# Designing a minibinder for a TraR/DksA family regulator

The target is a TraR/DksA family transcriptional regulator from an Actinomycetota bacterium, possibly just one domain of it.

Target sequence: MTDTTSQPFTKDELVEIRAGLAQQAATLRHDLADTRSDIDGITQDSGSAAGDDLADSGSKIFEREQEMYVAEQISESLSQVLFAIERIDEGTYGICEDCGLQIGRERLEAYPRATLCMSCKKRRAREG

The site is mostly helical and mixes charged, polar and hydrophobic side chains. The 64-residue starting binder has no reliably predicted pose on it.

Starting sequence: PFLADMSEEERAEFEDGMYKLEELIEAKAFGAGKKAAKKLLKKLRKKFPKYRRQFEDYEDYLKQ

The two are predicted to dock like this:
Amino acid sequence: MTDTTSQPFTKDELVEIRAGLAQQAATLRHDLADTRSDIDGITQDSGSAAGDDLADSGSKIFEREQEMYVAEQISESLSQVLFAIERIDEGTYGICEDCGLQIGRERLEAYPRATLCMSCKKRRAREG
Amino acid sequence: PFLADMSEEERAEFEDGMYKLEELIEAKAFGAGKKAAKKLLKKLRKKFPKYRRQFEDYEDYLKQ
């Protein structure tokens, strides 16, 4: 079998993992808010200036698009963290979404939001 | 528990690094992600030597 599982997490361990994920979510929410504020600031600064320089306008468009990409990455990261919390609350934390086997303890210790065991992660990377 | 001996700054750096490593591993099909992932993993191992057990699966994956 592909998964030589360590023991499932205890109730106390799940409480601690959940607390860590909640703190991570709070940090990501703060980062997302900062990034959205930065995006709004780029827009507001452009609207207050009577610039007609095409190079300046292009630079501000590029800067705004970069910040929007960053915001998307933070939002995706936050969604993954919140999903992990939801799995803890549902009693399904640590079960690989693809194969249904337990995700390795060491993998979850390093990356608590993981939804795939390393084998399934490798398989998806090869196919995708 | 898993990261109990880290300051908040170290924990945030570790968690961000692991997120980026996971993203690079997913992109490895193009080759560039593997090189970047090895570089990032080396940096993380150097900064967080106490947690090398947690990096072993990633090291094994990237040796292929």

All structures and binding outcomes here are computational estimates, and none has been measured. Each variant is made from, and compared with, the best design so far. Residues belong to the binder unless identified as the target's.

## Tyrosine 61 to phenylalanine

Q: What follows from removing a hydroxyl in helix 3?

A: The variant ranks higher and is carried forward. A defined pose emerges, with Phe61 against target Lys122 and Ala125. A plain ring probably suits lysine's carbon chain and alanine's methyl group.

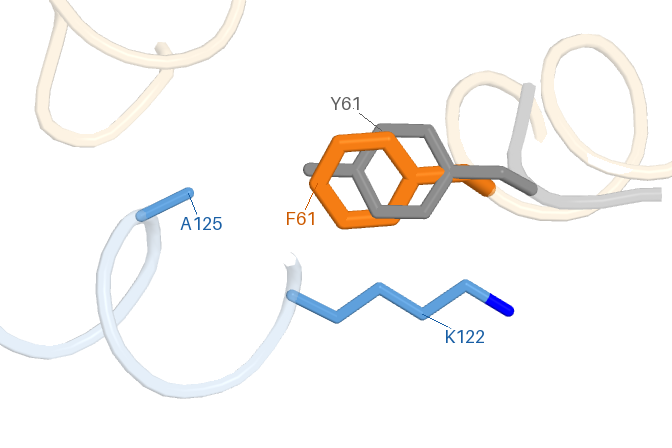
Tyrosine 61 to phenylalanine near target Lys122 and Ala125, with the old side chain gray, the new orange and the target blue. The close-ups each come from a single predicted structure, whose polar contacts are dashed; some don't hold up in repeat predictions, and the text doesn't count them.

## Methionine 18 to tyrosine

Q: How does a ring fare here in helix 1?

A: Predicted binding is far worse. Met18 rested against target Tyr111, and the pose is now uncertain. A rigid ring may fit less easily than flexible methionine.

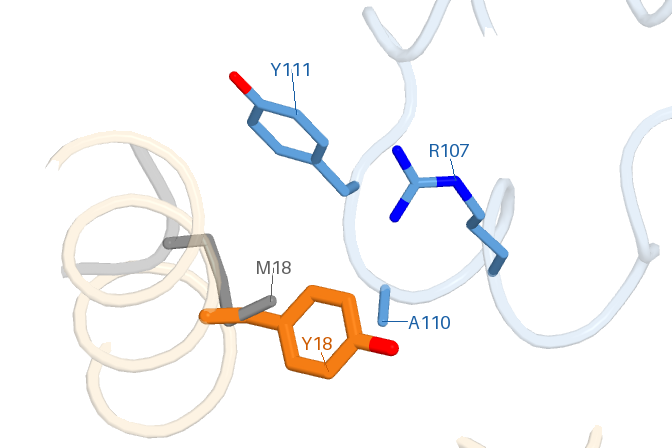
Methionine 18 to tyrosine near target Arg107, Ala110 and Tyr111.

## Methionine 18 to glutamine, tyrosine 19 to phenylalanine

Q: What do these neighboring edits do?

A: The variant ranks far lower, without a dependable pose. Tyr19 touched target Ser77 and Arg113 and hydrogen-bonded to target Gln73's backbone. Removing its hydroxyl or putting an amide beside target Tyr111 could be responsible.

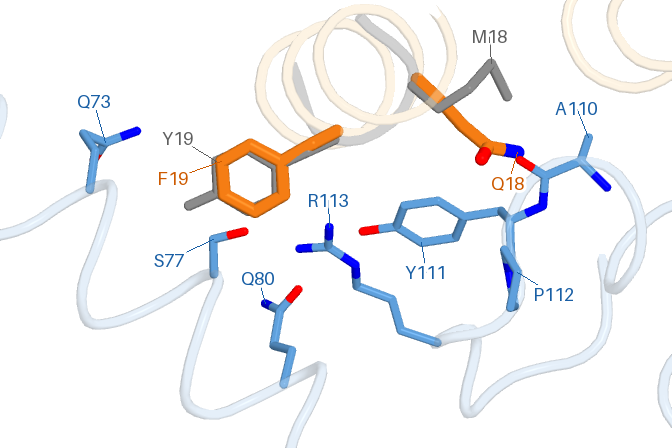
Methionine 18 to glutamine and tyrosine 19 to phenylalanine, overlaid on the earlier pose near target Gln73, Tyr111 and Arg113.

## Glutamate 22 to glutamine

Q: What happens when this helix 1 acid becomes neutral?

A: The modelled interaction gets much weaker. Glu22 formed salt bridges with target Arg107 and Lys121 and lay against target Tyr111. Glutamine is similar in shape yet gives no clear pose, suggesting that the charge matters.

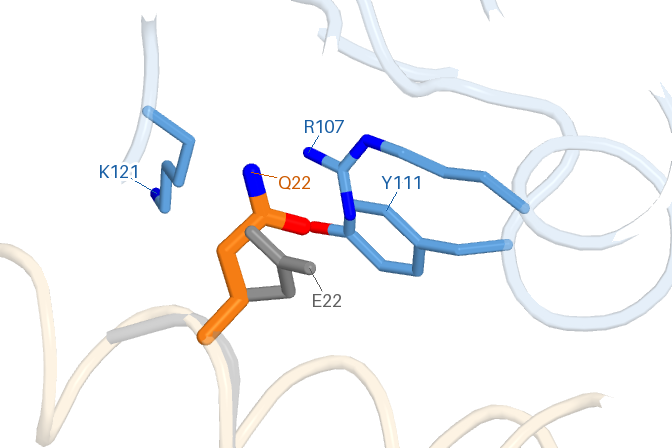
Glutamate 22 to glutamine, overlaid on the earlier pose near target Arg107, Tyr111 and Lys121.

## Glutamate 26 to arginine, alanine 29 to serine

Q: How do these loop edits compare?

A: They give a much poorer predicted binder, with no settled pose. Glu26 paired with target Lys121, while Ala29 had no consistent contact. Charge repulsion is the likelier cause, though neither edit is isolated.

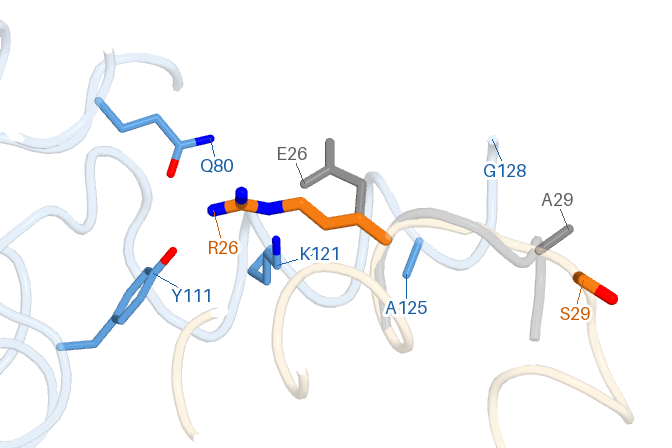
Glutamate 26 to arginine and alanine 29 to serine, overlaid on the earlier pose near target Lys121 and Ala125.

## Phenylalanine 14 to tryptophan, aspartate 57 to asparagine

Q: What comes of editing helices 1 and 3 together?

A: The variant ranks lower, and its placement is uncertain. Phe14 touched target Ala110, and Asp57 sat near the like-charged target Glu106. Tryptophan's bulk may outweigh any relief of repulsion, but the effects cannot be separated.

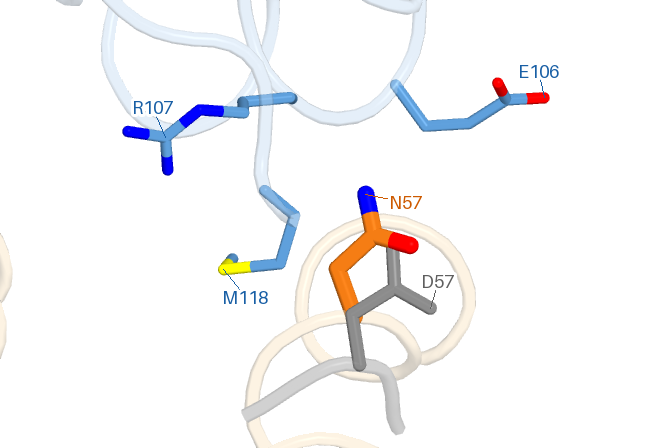
Aspartate 57 to asparagine near target Glu106, Arg107 and Met118.

## Phenylalanine 61 to aspartate

Q: How does an acid fare beside a target lysine?

A: It is predicted to bind far worse. No reliable pose replaces the ring's packing against target Lys122 and Ala125. Like the original tyrosine, aspartate may be too polar here.

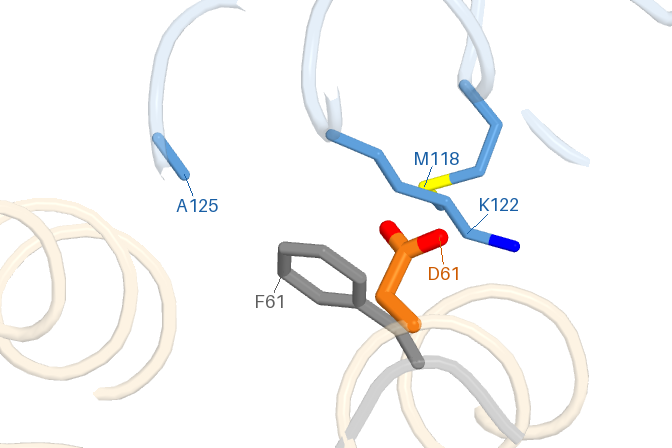
Phenylalanine 61 to aspartate, overlaid on the earlier pose near target Met118, Lys122 and Ala125.

## Methionine 18 to tyrosine, tyrosine 19 to lysine

Q: What results from this helix 1 pairing?

A: The variant ranks far lower, with an unresolved pose. Lysine might repel target Arg113, but Tyr18 alone already fared badly, so Lys19's effect is unknown.

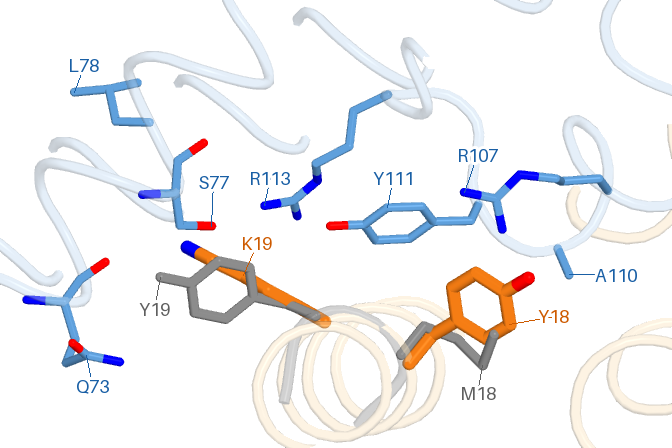
Methionine 18 to tyrosine and tyrosine 19 to lysine, overlaid on the earlier pose near target Ser77, Tyr111 and Arg113.

## Phenylalanine 2 to tyrosine, tyrosine 19 to histidine

Q: What does exchanging these rings do?

A: Predicted binding is much weaker, and the pose is unclear. Phe2, in the N-terminal loop, lay against target Phe9, Ile17, Leu108 and Glu109. A hydroxyl may suit that largely hydrophobic patch poorly, or the smaller His19 may miss tyrosine's contacts.

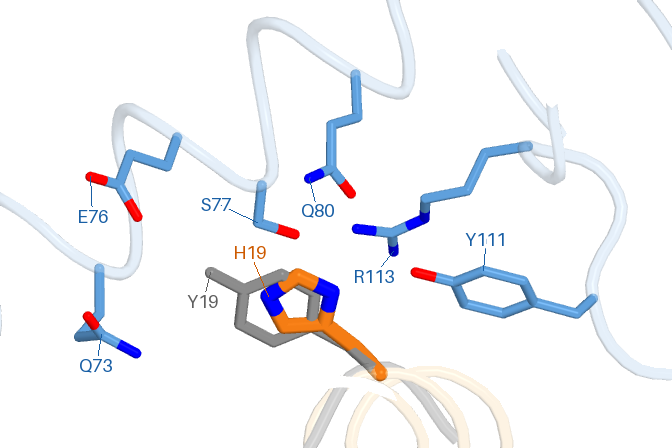
Tyrosine 19 to histidine, overlaid on the earlier pose near target Gln73, Ser77 and Arg113.

## Glutamate 26 to aspartate, glutamine 54 to phenylalanine

Q: How do a shorter loop acid and a helix 3 ring compare?

A: The variant ranks about the same and is not kept. Asp26 preserves the salt bridge to target Lys121, and Phe54, like glutamine, touches target Glu106 and Ala110. The pose shifts, bringing Phe61 onto target Met118 but taking Met18 off target Tyr111.

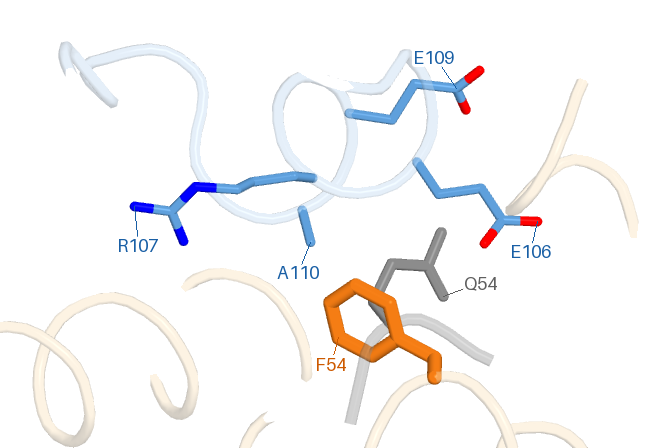
Glutamine 54 to phenylalanine near target Glu106, Arg107 and Ala110.

## Isoleucine 25 to glutamine, aspartate 57 to threonine

Q: What do neutral polar residues do in helices 1 and 3?

A: The modelled interaction weakens sharply, leaving no trustworthy pose. Ile25 lay along target Lys121, whose carbon chain may prefer a hydrophobic partner. Thr57, replacing the acid near target Glu106, could also contribute.

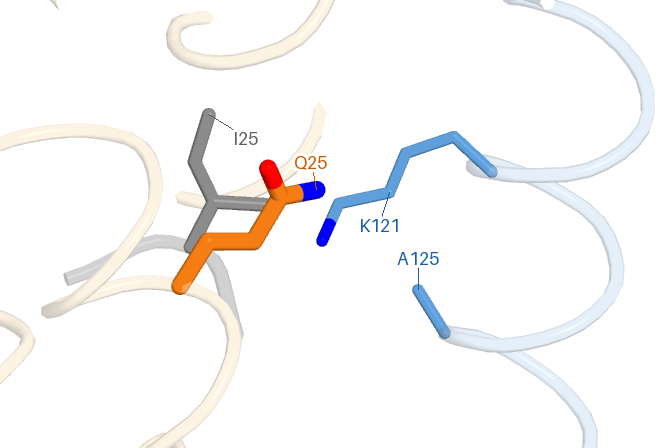
Isoleucine 25 to glutamine near target Lys121 and Ala125.

## Isoleucine 25 to leucine

Q: What does moving a side-chain branch do?

A: This is a better predicted binder and becomes the best design so far. Leu25 still touches target Lys121, now joined in packing there by Glu22 and Phe61, which also reaches target Met118. Leucine's shape may let its neighbors settle closer.

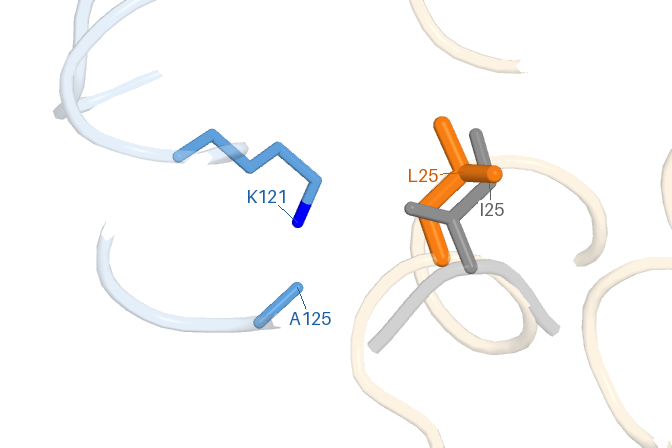
Isoleucine 25 to leucine near target Lys121 and Ala125.

## Tyrosine 19 to glutamine

Q: How does an amide compare with this ring?

A: It ranks lower. Tyr19 lay against target Ser77, Gln80 and Arg113, whereas Gln19 hydrogen-bonds to target Tyr111 and Arg113. Met18 leaves target Tyr111, and Phe2 leaves target Phe9 and Ile17. The new bonds apparently cannot repay the lost packing.

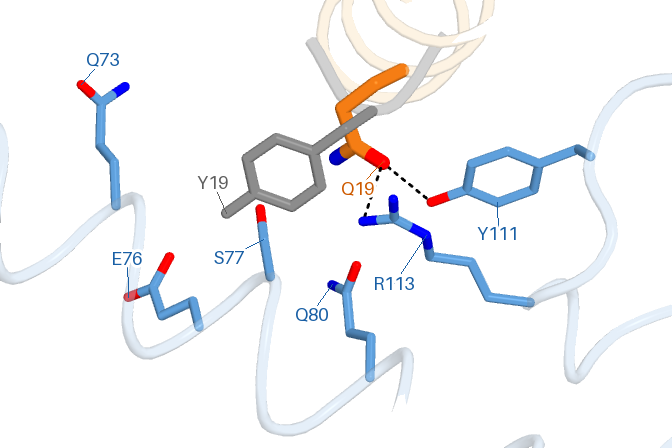
Tyrosine 19 to glutamine near target Ser77, Gln80, Tyr111 and Arg113.

## Leucine 3 to phenylalanine, glycine 31 to proline

Q: What comes of editing loop residues that lack consistent target contacts?

A: The variant is predicted to bind better, and both edits stay. Phe3 only grazes target Glu109, and Pro31 makes no lasting contact. Elsewhere, Ala27 meets target Gly128 and Arg53 meets target Glu106, while Asp57 no longer crowds that acid. Proline may stiffen its loop, but the contacts do not single out either edit.

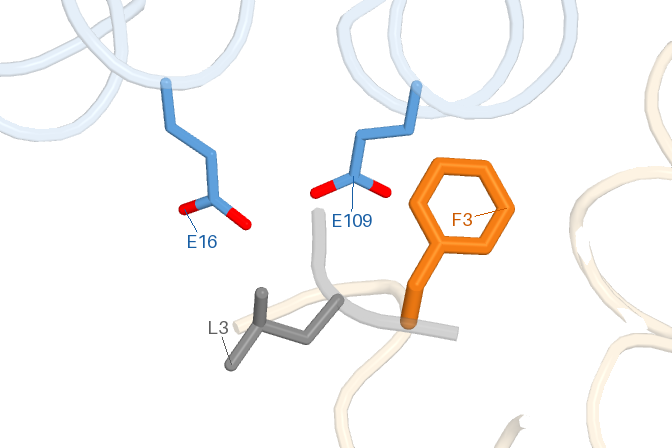
Leucine 3 to phenylalanine near target Glu16 and Glu109.

## Glutamate 15 to serine

Q: What does shortening this helix 1 side chain do?

A: The variant ranks lower. Glu15 rested against target Gln24, which serine hardly reaches. The lost reach seems to outweigh closer packing of Phe3 against target Glu109.

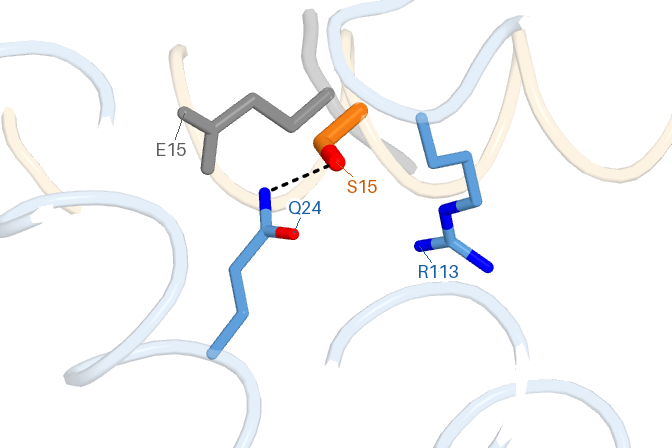
Glutamate 15 to serine near target Gln24 and Arg113.

## Glutamate 15 to lysine, methionine 18 to valine

Q: How do a reversed charge and a smaller hydrophobic residue fare?

A: Predicted binding is far worse. In a shifted pose, Lys15 trades target Gln24 for a salt bridge with target Glu109, and Val18 meets target Ala110. Phe14, Tyr19 and Glu22 lose packing against target Ala110, Ser77 and Lys121, respectively, which probably costs more than the bridge provides.

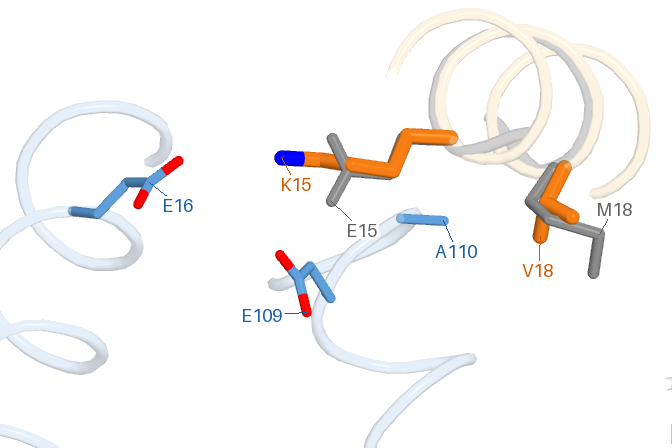
Glutamate 15 to lysine and methionine 18 to valine near target Glu109 and Ala110, with the old binder overlaid on the new pose.

## Proline 1 to serine, aspartate 57 to glutamate

Q: What do these N-terminal and helix 3 edits do?

A: The modelled interaction gets stronger, and both are kept. Pro1 only brushed target Glu16, whereas Ser1 and the Phe2 backbone hydrogen-bond to it. Glu57 touches target Met118, as aspartate did. The new bonds may explain the gain, though neither edit is isolated.

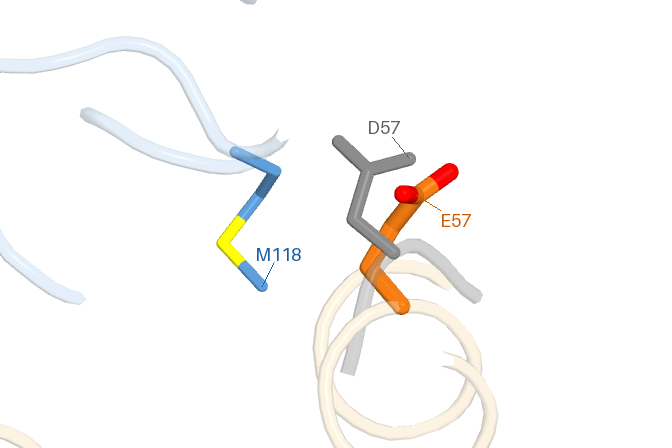
Aspartate 57 to glutamate near target Met118.

## The final design

This last variant is the best overall. It carries Ser1, Phe3, Leu25, Pro31, Glu57 and Phe61, ranks far higher than the start and has a confidently predicted interface.

Final sequence: SFFADMSEEERAEFEDGMYKLEELLEAKAFPAGKKAAKKLLKKLRKKFPKYRRQFEEYEDFLKQ

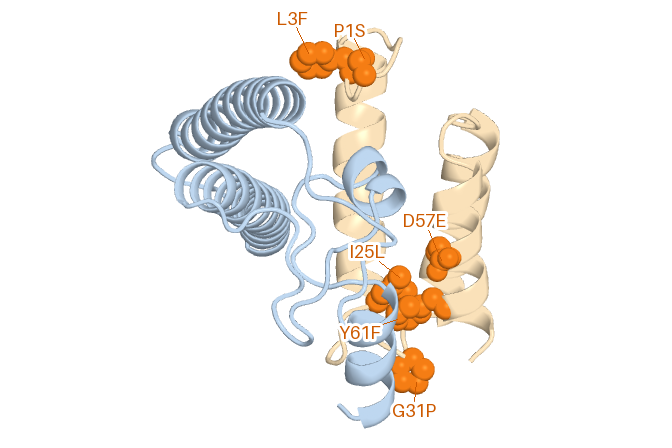
The final complex, with the target pale blue, the binder pale orange and side chains changed from the start as orange spheres.

## What this target wants

The predictions favor an acid at binder position 22, between target Arg107 and Lys121, and probably another at 26. They favor hydrophobic Leu25 and Phe61 around target Met118, Lys121, Lys122 and Ala125. Helix 1 does best with flexible Met18 against target Tyr111, aromatic Tyr19 against target Ser77 and Arg113, and the longer Glu15 reaching target Gln24. Less directly, they support Phe2 on target Phe9 and Ile17, Phe14 on target Ala110, and N-terminal hydrogen-bond donors for target Glu16.

The predictions argue against neutralizing Glu22, placing a ring at 18, making 61 polar, or gaining hydrogen bonds and salt bridges at the expense of existing packing.